Researcher: A leucine on a target helix sits at the heart of this site, with loop phenylalanines nearby. The target is a RelE/ParE family toxin from a type II toxin-antitoxin system, and the binder is a helical protein of 75 residues.

Target sequence: MLQIVFNKISAAEVSSIPTLEQLDLLGDFQVSESTLQTLDDARFGKMEKDGKILYRYVAKDYRIYFEVIEGKVIVHRVLHANSLNDFLFRTNISPTAGEDEILSQSKHFWKLIDEGKNASKA

Starting binder: SRKEKIYKLLIFQLEILHYAIYGKDGDFEGMTDEQFYAVADFIKSGGVEPYKDDRMVRIASKQIVEVVELLKEEN

The predicted pose of the binder on its target:
């Protein structure tokens, strides 16, 4: 299992979730190298921008967006699906299918990721 | 198990609190239930008041107290 590291933004996002949902989110979020290589688990997916890979993990209404840097999972954002709805309404694509494709085309989405990526350690 | 999830969340919030105060990682592996209770009591008695201007101190300290209550209910 890879070490998981949160920053100031993503740690605050986790901490703003109702406590019982925090238990399940953090308790269930585990990343192995084989999971990322195969992506057999439908909760995981990947997106690419400028030759860099962004991964996402889905837990009910929450999305964890992370990169793997030096063998560690670096969590950039923890977002509620409602905060993503503006991107998803534009194309009539099912929330379960094509979400990654829709978001990968959104400048605003990548701005959110970059804000998390540039956040200080927490 | 639910108790293991509680410990994971307590350690997560303790690391946030420690980093917000000291600017470096702590080590909370092997803490006992009694030690978690003592941290919550320290917070409730105003132990982190000197650092309360920091948003992460306020968030993490509140969460630790709440999650320790879950630990007590589990026991």
């Amino acid at each position: 299992m890879l070490q998981i590291v949160f920053n100031k933004i993503s740690a605050a996002e986790v901490s703003s979730i109702p406590t019982l949902e925090q238990l399940d989110l953090l308790g269930d979020f585990q990343v192995s190298e084989s999971t990322l290589q195969t992506l057999d688990d439908a909760r995981f997916g990947k997106m690419e921008k400028d030759g860099k890979i962004l991964y996402r993990y889905v837990a009910k209404d929450y999305r964890i967006y992370f990169e793997v840097i030096e063998g560690k999972v670096i969590v950039h954002r923890v977002l509620h699906a409602n905060s993503l709805n503006d991107f998803l309404f534009r194309t009539n694509i099912s929330p379960t299918a094509g979400e990654d494709e829709i978001l990968s085309q959104s400048k605003h989405f990548w701005k959110l990721i970059d804000e998390g990526k540039n956040a200080s350690k927490a | 198990s639910r108790k293991e999830k509680i410990y994971k969340l307590l350690i997560f919030q303790l690391e946030i609190l420690h980093y917000a105060i000291y600017g470096k990682d702590g080590d909370f592996e092997g803490m006992t239930d009694e030690q978690f209770y003592a941290v919550a009591d320290f917070i409730k008695s105003g132990g982190v008041e000197p650092y309360k201007d920091d948003r992460m101190v306020r968030i993490a300290s509140k969460q630790i107290v709440e999650v320790v209550e879950l630990l007590k209910e589990e026991n």

Modeller: Every structure and binding verdict here is computed, and none is measured. The binder meets the toxin mainly through its first and third helices. Each mutant is compared with the template, the best design so far. Replaced residues always belong to the binder, and their contact partners to the target.

Researcher: Take leucine in place of Lys8 and isoleucine in place of Arg55. Lys8, on the first helix, lies against target Leu26 and hydrogen-bonds to its backbone, while Arg55, on the third, grazes Ala12.

Modeller: Predicted affinity falls. Leu8 only brushes Gly27, and Ile55 makes no lasting contact. Leucine has no side-chain donor for a backbone carbonyl, which may explain the loss.

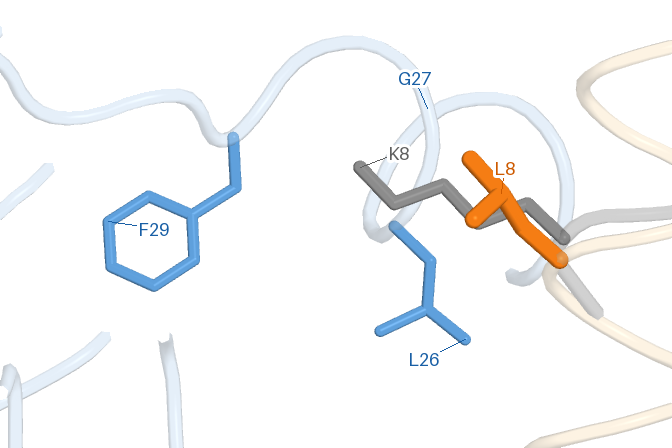
Leucine in place of Lys8 near target Leu26, Gly27 and Phe29, with the old side chain gray, the new one orange and target residues blue. Dashes in these pictures mark polar contacts in a single prediction; the text counts only contacts that most of the models share.

Researcher: What about glutamate in place of Gln13 and phenylalanine in place of Leu70? Gln13, on the first helix, hydrogen-bonds to target Ser15 and Gln22. Leu70, on the third, rests on Leu20.

Modeller: The modelled interface deteriorates. Phe70 covers Thr19 and Leu20, but Glu13 bonds only to Ser15. Trading an amide for a carboxylate removes a donor, plausibly costing the Gln22 bond.

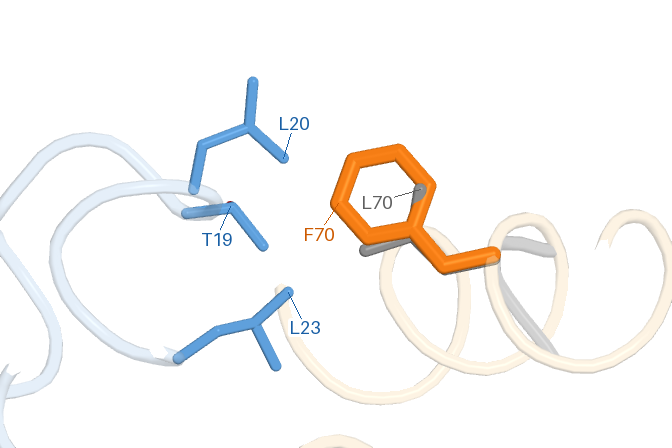
Phenylalanine in place of Leu70, with target Thr19, Leu20 and Leu23.

Researcher: And aspartate in place of Tyr19, with arginine in place of Glu66? Tyr19, on the first helix, leans on target Lys121 and Ala122. Glu66, on the third, hydrogen-bonds to Thr19.

Modeller: The predicted effect is positive, and this mutant becomes the template. Asp19 forms a salt bridge with the target's Lys8, while Arg66 merely skims Thr19. The new charge pair may help, but salt bridges to target Asp24 and Lys121 disappear, and neither replacement is isolated.

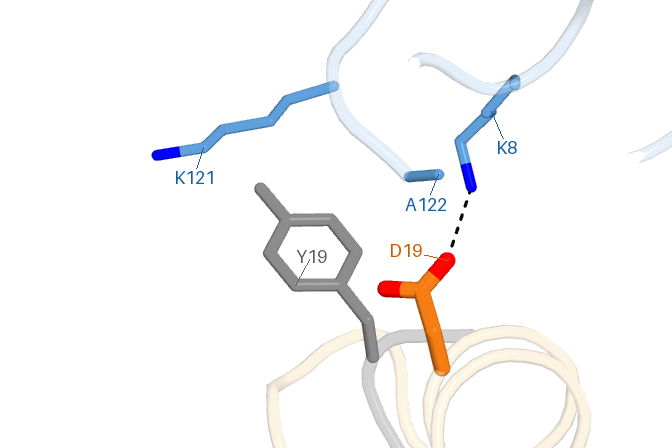
Aspartate in place of Tyr19, with target Lys8, Lys121 and Ala122.

Researcher: Consider tyrosine in place of Leu9 and isoleucine in place of Asp19. Leu9, on the first helix, nestles against target Gln22 and Leu23, and Asp19 holds that salt bridge.

Modeller: Predicted affinity falls sharply, and the binder has no reliable placement. Isoleucine cannot make a salt bridge, and tyrosine may be too bulky at position 9, but there are no dependable contacts to judge by.

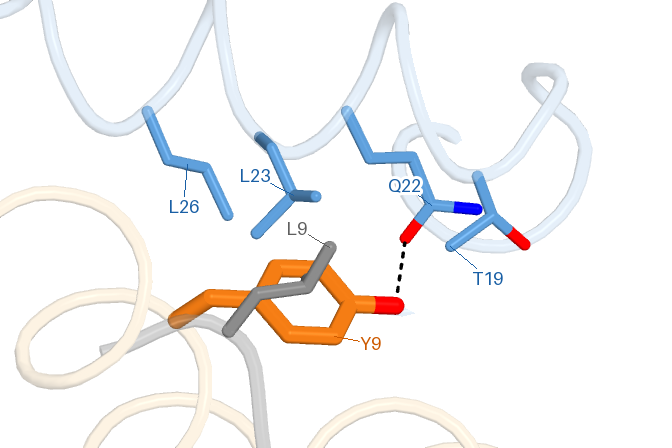
Tyrosine in place of Leu9, with target Gln22, Leu23 and Leu26.

Researcher: How about tyrosine in place of Gln13 and arginine in place of Asp19? That involves the hydrogen bonds to target Ser15 and Gln22, and the bridge to target Lys8.

Modeller: The modelled interface improves greatly, so both replacements join Arg66 in the template. Tyr13 lays its ring against Ser15 and hydrogen-bonds to Gln22. Arg19 lies along Lys121 and Ala122, despite the lysine's matching charge. Binder Leu9 also reaches target Leu26, and binder Ile16 shifts from Ala11 to Ala122. Tyrosine's mix of broad surface and polar tip is a likely contributor, though the credit belongs to the pair.

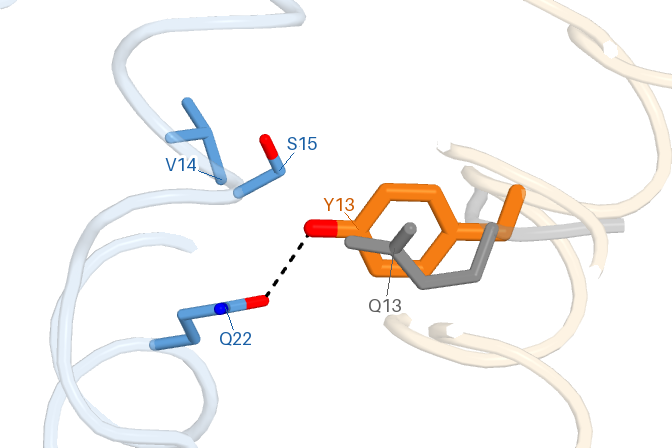
Tyrosine in place of Gln13, with target Val14, Ser15 and Gln22.

Researcher: What of asparagine in place of Asp53, a loop residue with no stable target contact, and lysine in place of Arg55, which grazes Ala12?

Modeller: Predicted affinity is essentially unchanged, and the template stays. Neither new residue engages the target, so these mild replacements probably have little to disturb.

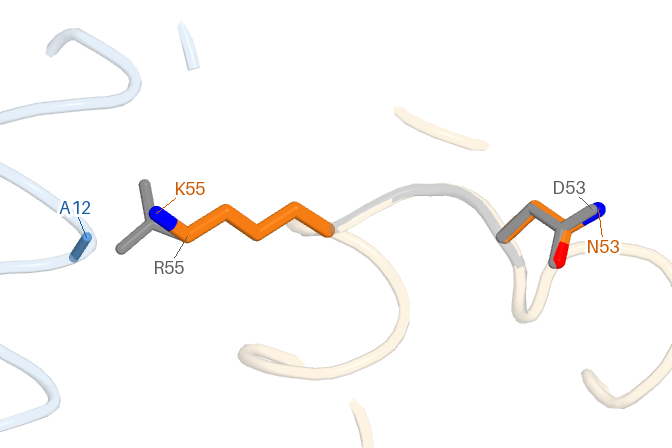
Lysine in place of Arg55 and asparagine in place of Asp53, with target Ala12.

Researcher: Suppose we put tyrosine in place of Leu9 and proline in place of Leu70. Leu9 now touches target Gln22, Leu23 and Leu26, and Leu70 touches Thr19 and Leu20.

Modeller: This is predicted to destabilize the complex severely. Tyr9 meets Thr19, Gln22 and Leu23 but misses Leu26, and binder Lys5 and Ile6 lose Leu23. Pro70 leaves the target. The ring may displace the first helix, while proline, lacking a backbone NH, may distort the third.

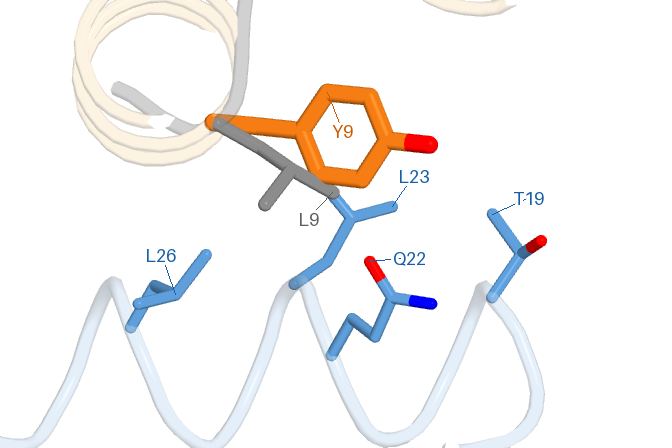
Tyrosine in place of Leu9, with target Thr19, Gln22, Leu23 and Leu26.

Researcher: And glutamate in place of Ala38, with leucine in place of Val67? Ala38 is on the second helix, off the interface. Val67, on the third, just reaches target Thr19.

Modeller: The predicted effect is neutral, so neither is kept. Glu38 finds no partner, and Leu67 brushes Thr19 and Leu23. Binder Leu70 loses its contacts, suggesting that this edge contributes little.

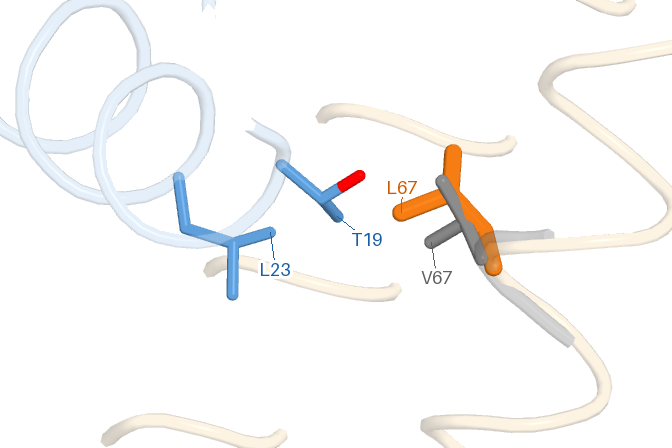
Leucine in place of Val67, with target Thr19 and Leu23.

Researcher: What happens with isoleucine in place of Lys8 and lysine in place of Tyr13? Lys8 now bonds to the backbone of target Leu26 and Phe29, and Tyr13 spans Ser15 and Gln22.

Modeller: There is a large fall in predicted affinity. Ile8 touches Leu26 without the backbone bonds. Lys13 hydrogen-bonds to Ser15 and Gln22, yet binder Leu9 slips off Leu26. Polar bonds at position 13 apparently cannot make up for losing both the ring and the backbone anchor.

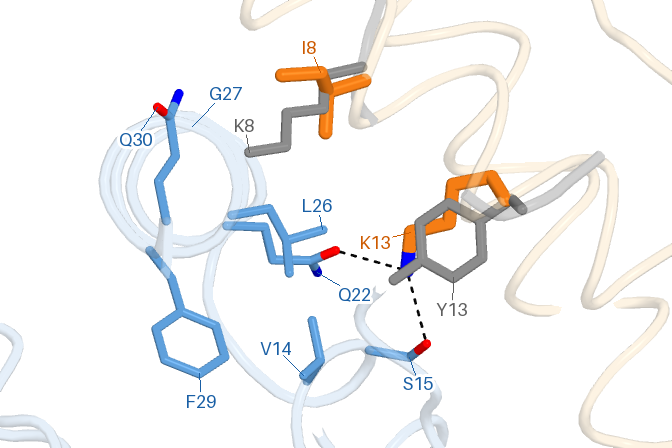
Isoleucine in place of Lys8 and lysine in place of Tyr13, with target Ser15, Gln22, Leu26 and Phe29.

Researcher: Take tryptophan in place of Phe12 and proline in place of Arg55. Phe12, on the first helix, sits among target Phe6, Ala11, Val14 and Leu26, while Arg55 skims Ala12.

Modeller: The modelled interface deteriorates badly. Trp12 keeps Phe6 and Leu26 but exchanges Ala11 and Val14 for Ile4 and Phe29, and binder Tyr13 lifts off Ser15. Pro55 has no steady partner. The larger ring may fit the pocket poorly, though proline in a helix could also be responsible.

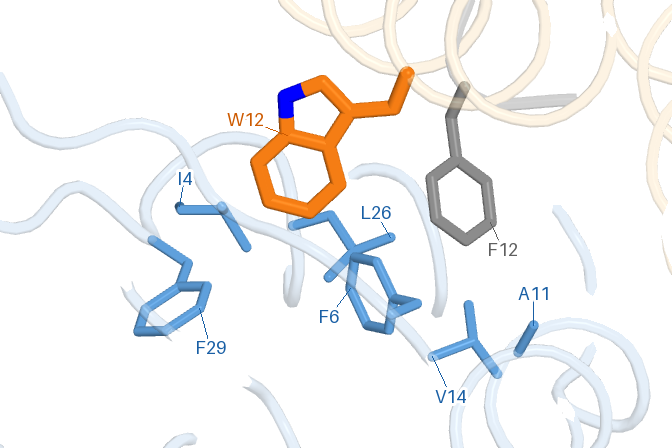
Tryptophan in place of Phe12, with target Ile4, Phe6, Ala11, Val14, Leu26 and Phe29.

Researcher: What about tyrosine in place of Phe12, in that same pocket, and glutamine in place of Tyr13, beside target Ser15 and Gln22?

Modeller: The predicted effect is strongly negative, with no trustworthy binding geometry. Earlier templates dock with Gln13, so the hydroxyl at position 12 is suspect: burying it among nonpolar groups would be costly. Losing the ring at 13 probably adds to that.

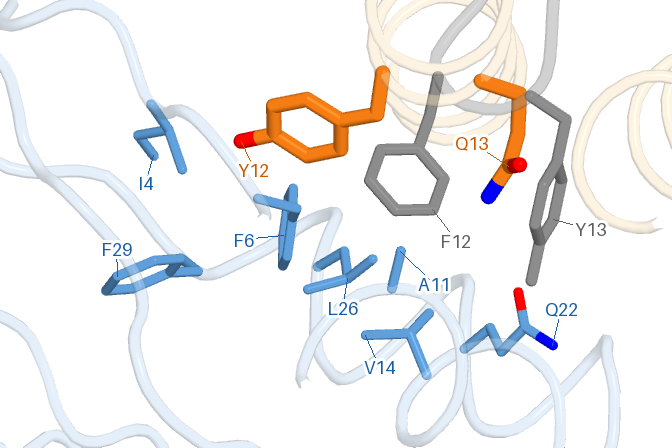
Tyrosine in place of Phe12 and glutamine in place of Tyr13, with target Phe6, Val14, Gln22 and Leu26.

Researcher: And arginine in place of Ile11 on the first helix, with aspartate in place of Gln35 on the second? Neither old residue engages the target.

Modeller: Predicted affinity holds level, and the template stands. The new side chains also stay clear of the target, which probably explains why their charges are tolerated.

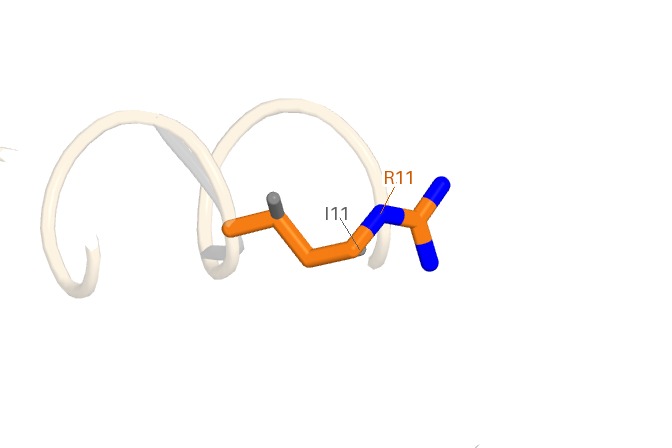
Arginine in place of Ile11, with no target residue near enough to draw.

Researcher: Consider asparagine in place of Leu9 and aspartate in place of Phe12. Both old residues touch target Leu26, Leu9 from the Leu23 side and Phe12 from the pocket.

Modeller: The pair is predicted to destabilize the complex greatly, and no credible docking emerges. Short polar groups would cover this greasy surface poorly and lose favorable contacts with water on burial.

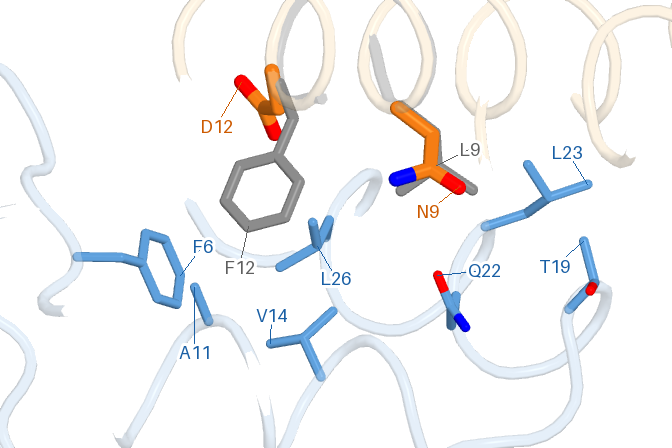
Asparagine in place of Leu9 and aspartate in place of Phe12, overlaid on the template's pose with target Phe6, Val14, Leu23 and Leu26.

Researcher: How about valine in place of Ile6, which meets target Leu23 from the first helix, and serine in place of Tyr13, which meets Ser15 and Gln22?

Modeller: Predicted affinity falls steeply. Val6 still touches Leu23, but Ser13 holds nothing. Binder Leu9 loses Leu26, and binder Gln63 loses its bond to the Ser15 backbone. Serine is probably too short to reach across and support those neighbors.

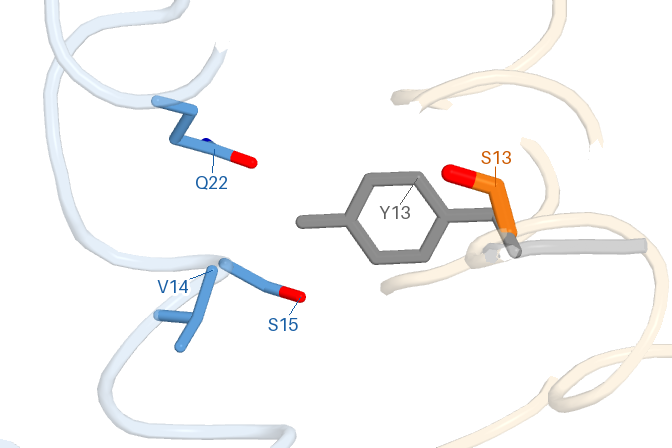
Serine in place of Tyr13, with target Val14, Ser15 and Gln22.

Researcher: On the third helix, what of valine in place of Ile59, which rests on target Ala12, and tyrosine in place of Leu70, over Thr19 and Leu20?

Modeller: The modelled interface is about as good as before, so neither carries forward. Val59 grazes Ser15, and Tyr70 keeps the leucine's partners. This edge seems to have room for a ring, which points to Glu13 as the likelier problem in the earlier Phe70 mutant.

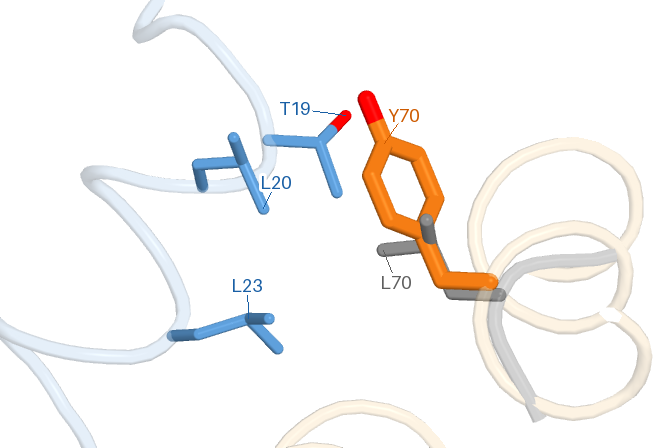
Tyrosine in place of Leu70, with target Thr19, Leu20 and Leu23.

Researcher: Suppose we put glutamate in place of Arg19, which lies along target Lys121 and Ala122, and alanine in place of Val39, off the interface on the second helix.

Modeller: The predicted effect is negligible, and the template remains. Glu19 touches Ala122 without bridging to Lys121, and Ala39 makes no contact. Charge here seems to matter little, hinting that Tyr13 supplied much of the earlier gain.

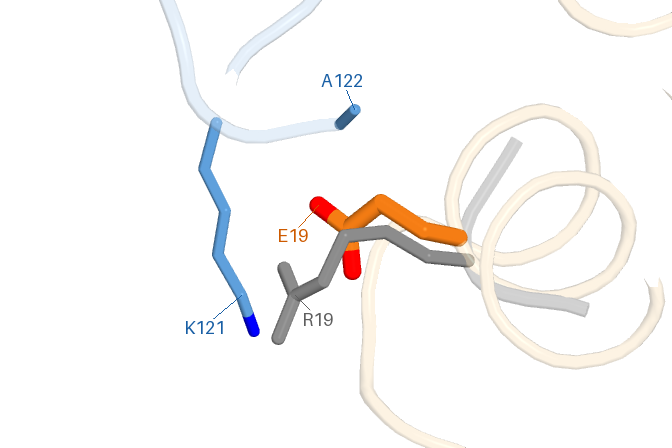
Glutamate in place of Arg19, with target Lys121 and Ala122.

Researcher: And leucine in place of Arg2, with tryptophan in place of Arg19? Arg2 brushes target Leu20 and Leu23 from the start of the first helix, and Arg19 meets Lys121 and Ala122.

Modeller: Predicted affinity scarcely moves, so neither is adopted. Leu2 skims Leu23, and Trp19 covers Lys121 and Ala122. Relief from charge repulsion may be offset elsewhere, as binder Gln63 loses its bond to Gln22.

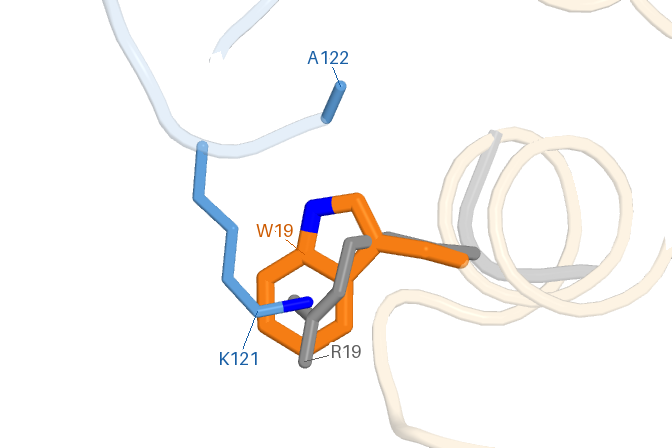
Tryptophan in place of Arg19, with target Lys121 and Ala122.

Researcher: What about glutamine in place of Lys8, which bonds to the backbone of target Leu26 and Phe29, and isoleucine in place of Phe12, in the nonpolar pocket?

Modeller: The modelled interface deteriorates. Gln8 keeps the Leu26 bond but not the one to Phe29, and Ile12 reaches only Phe6. Isoleucine probably underfills the pocket, though the lost bond may count too.

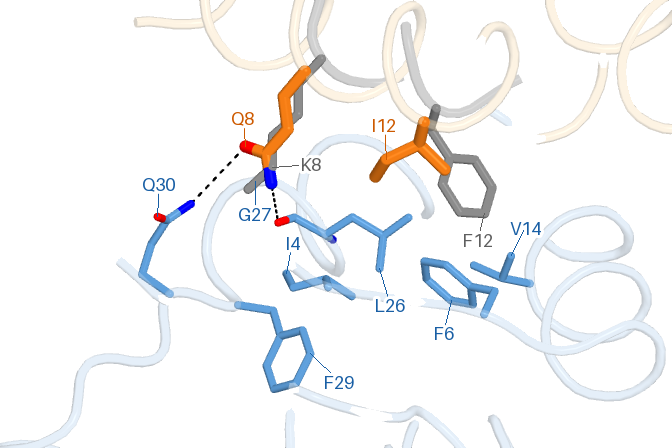
Glutamine in place of Lys8 and isoleucine in place of Phe12, with target Phe6, Val14, Leu26 and Phe29.

Researcher: Which design comes out best overall?

Modeller: The template carrying tyrosine in place of Gln13, arginine in place of Tyr19 and arginine in place of Glu66. Its modelled interface is confident, and its predicted affinity is far above the starting binder's.

Final binder: SRKEKIYKLLIFYLEILHRAIYGKDGDFEGMTDEQFYAVADFIKSGGVEPYKDDRMVRIASKQIVRVVELLKEEN

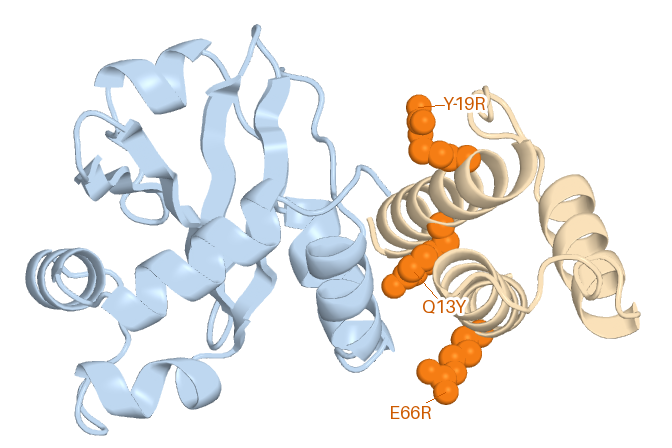
The whole final complex, with the target pale blue, the binder pale orange and side chains that differ from the start as orange spheres.

Researcher: So what does this target want from a binder?

Modeller: The predictions favor an interface carried by binder positions 8, 9, 12 and 13, although paired replacements make each individual role an inference. Position 8 suits lysine, a long donor reaching the backbone of target Leu26 and Phe29. Position 9 suits leucine against Leu23 and Leu26. Phenylalanine at 12 fits the pocket of Phe6, Ala11, Val14 and Leu26, and tyrosine at 13 combines contact with Ser15 and a hydrogen bond to Gln22. Binder Lys5 adds salt bridges to target Asp24 and Asp28, and binder Gln63 bonds to Ser15 and Gln22.

Position 19 accepts long side chains of either charge or an aromatic ring, and position 70 accepts leucine or tyrosine. The predictions argue against nonpolar residues at 8, tyrosine or asparagine at 9, polar or differently sized residues at 12, giving up the ring at 13, and proline in the third helix.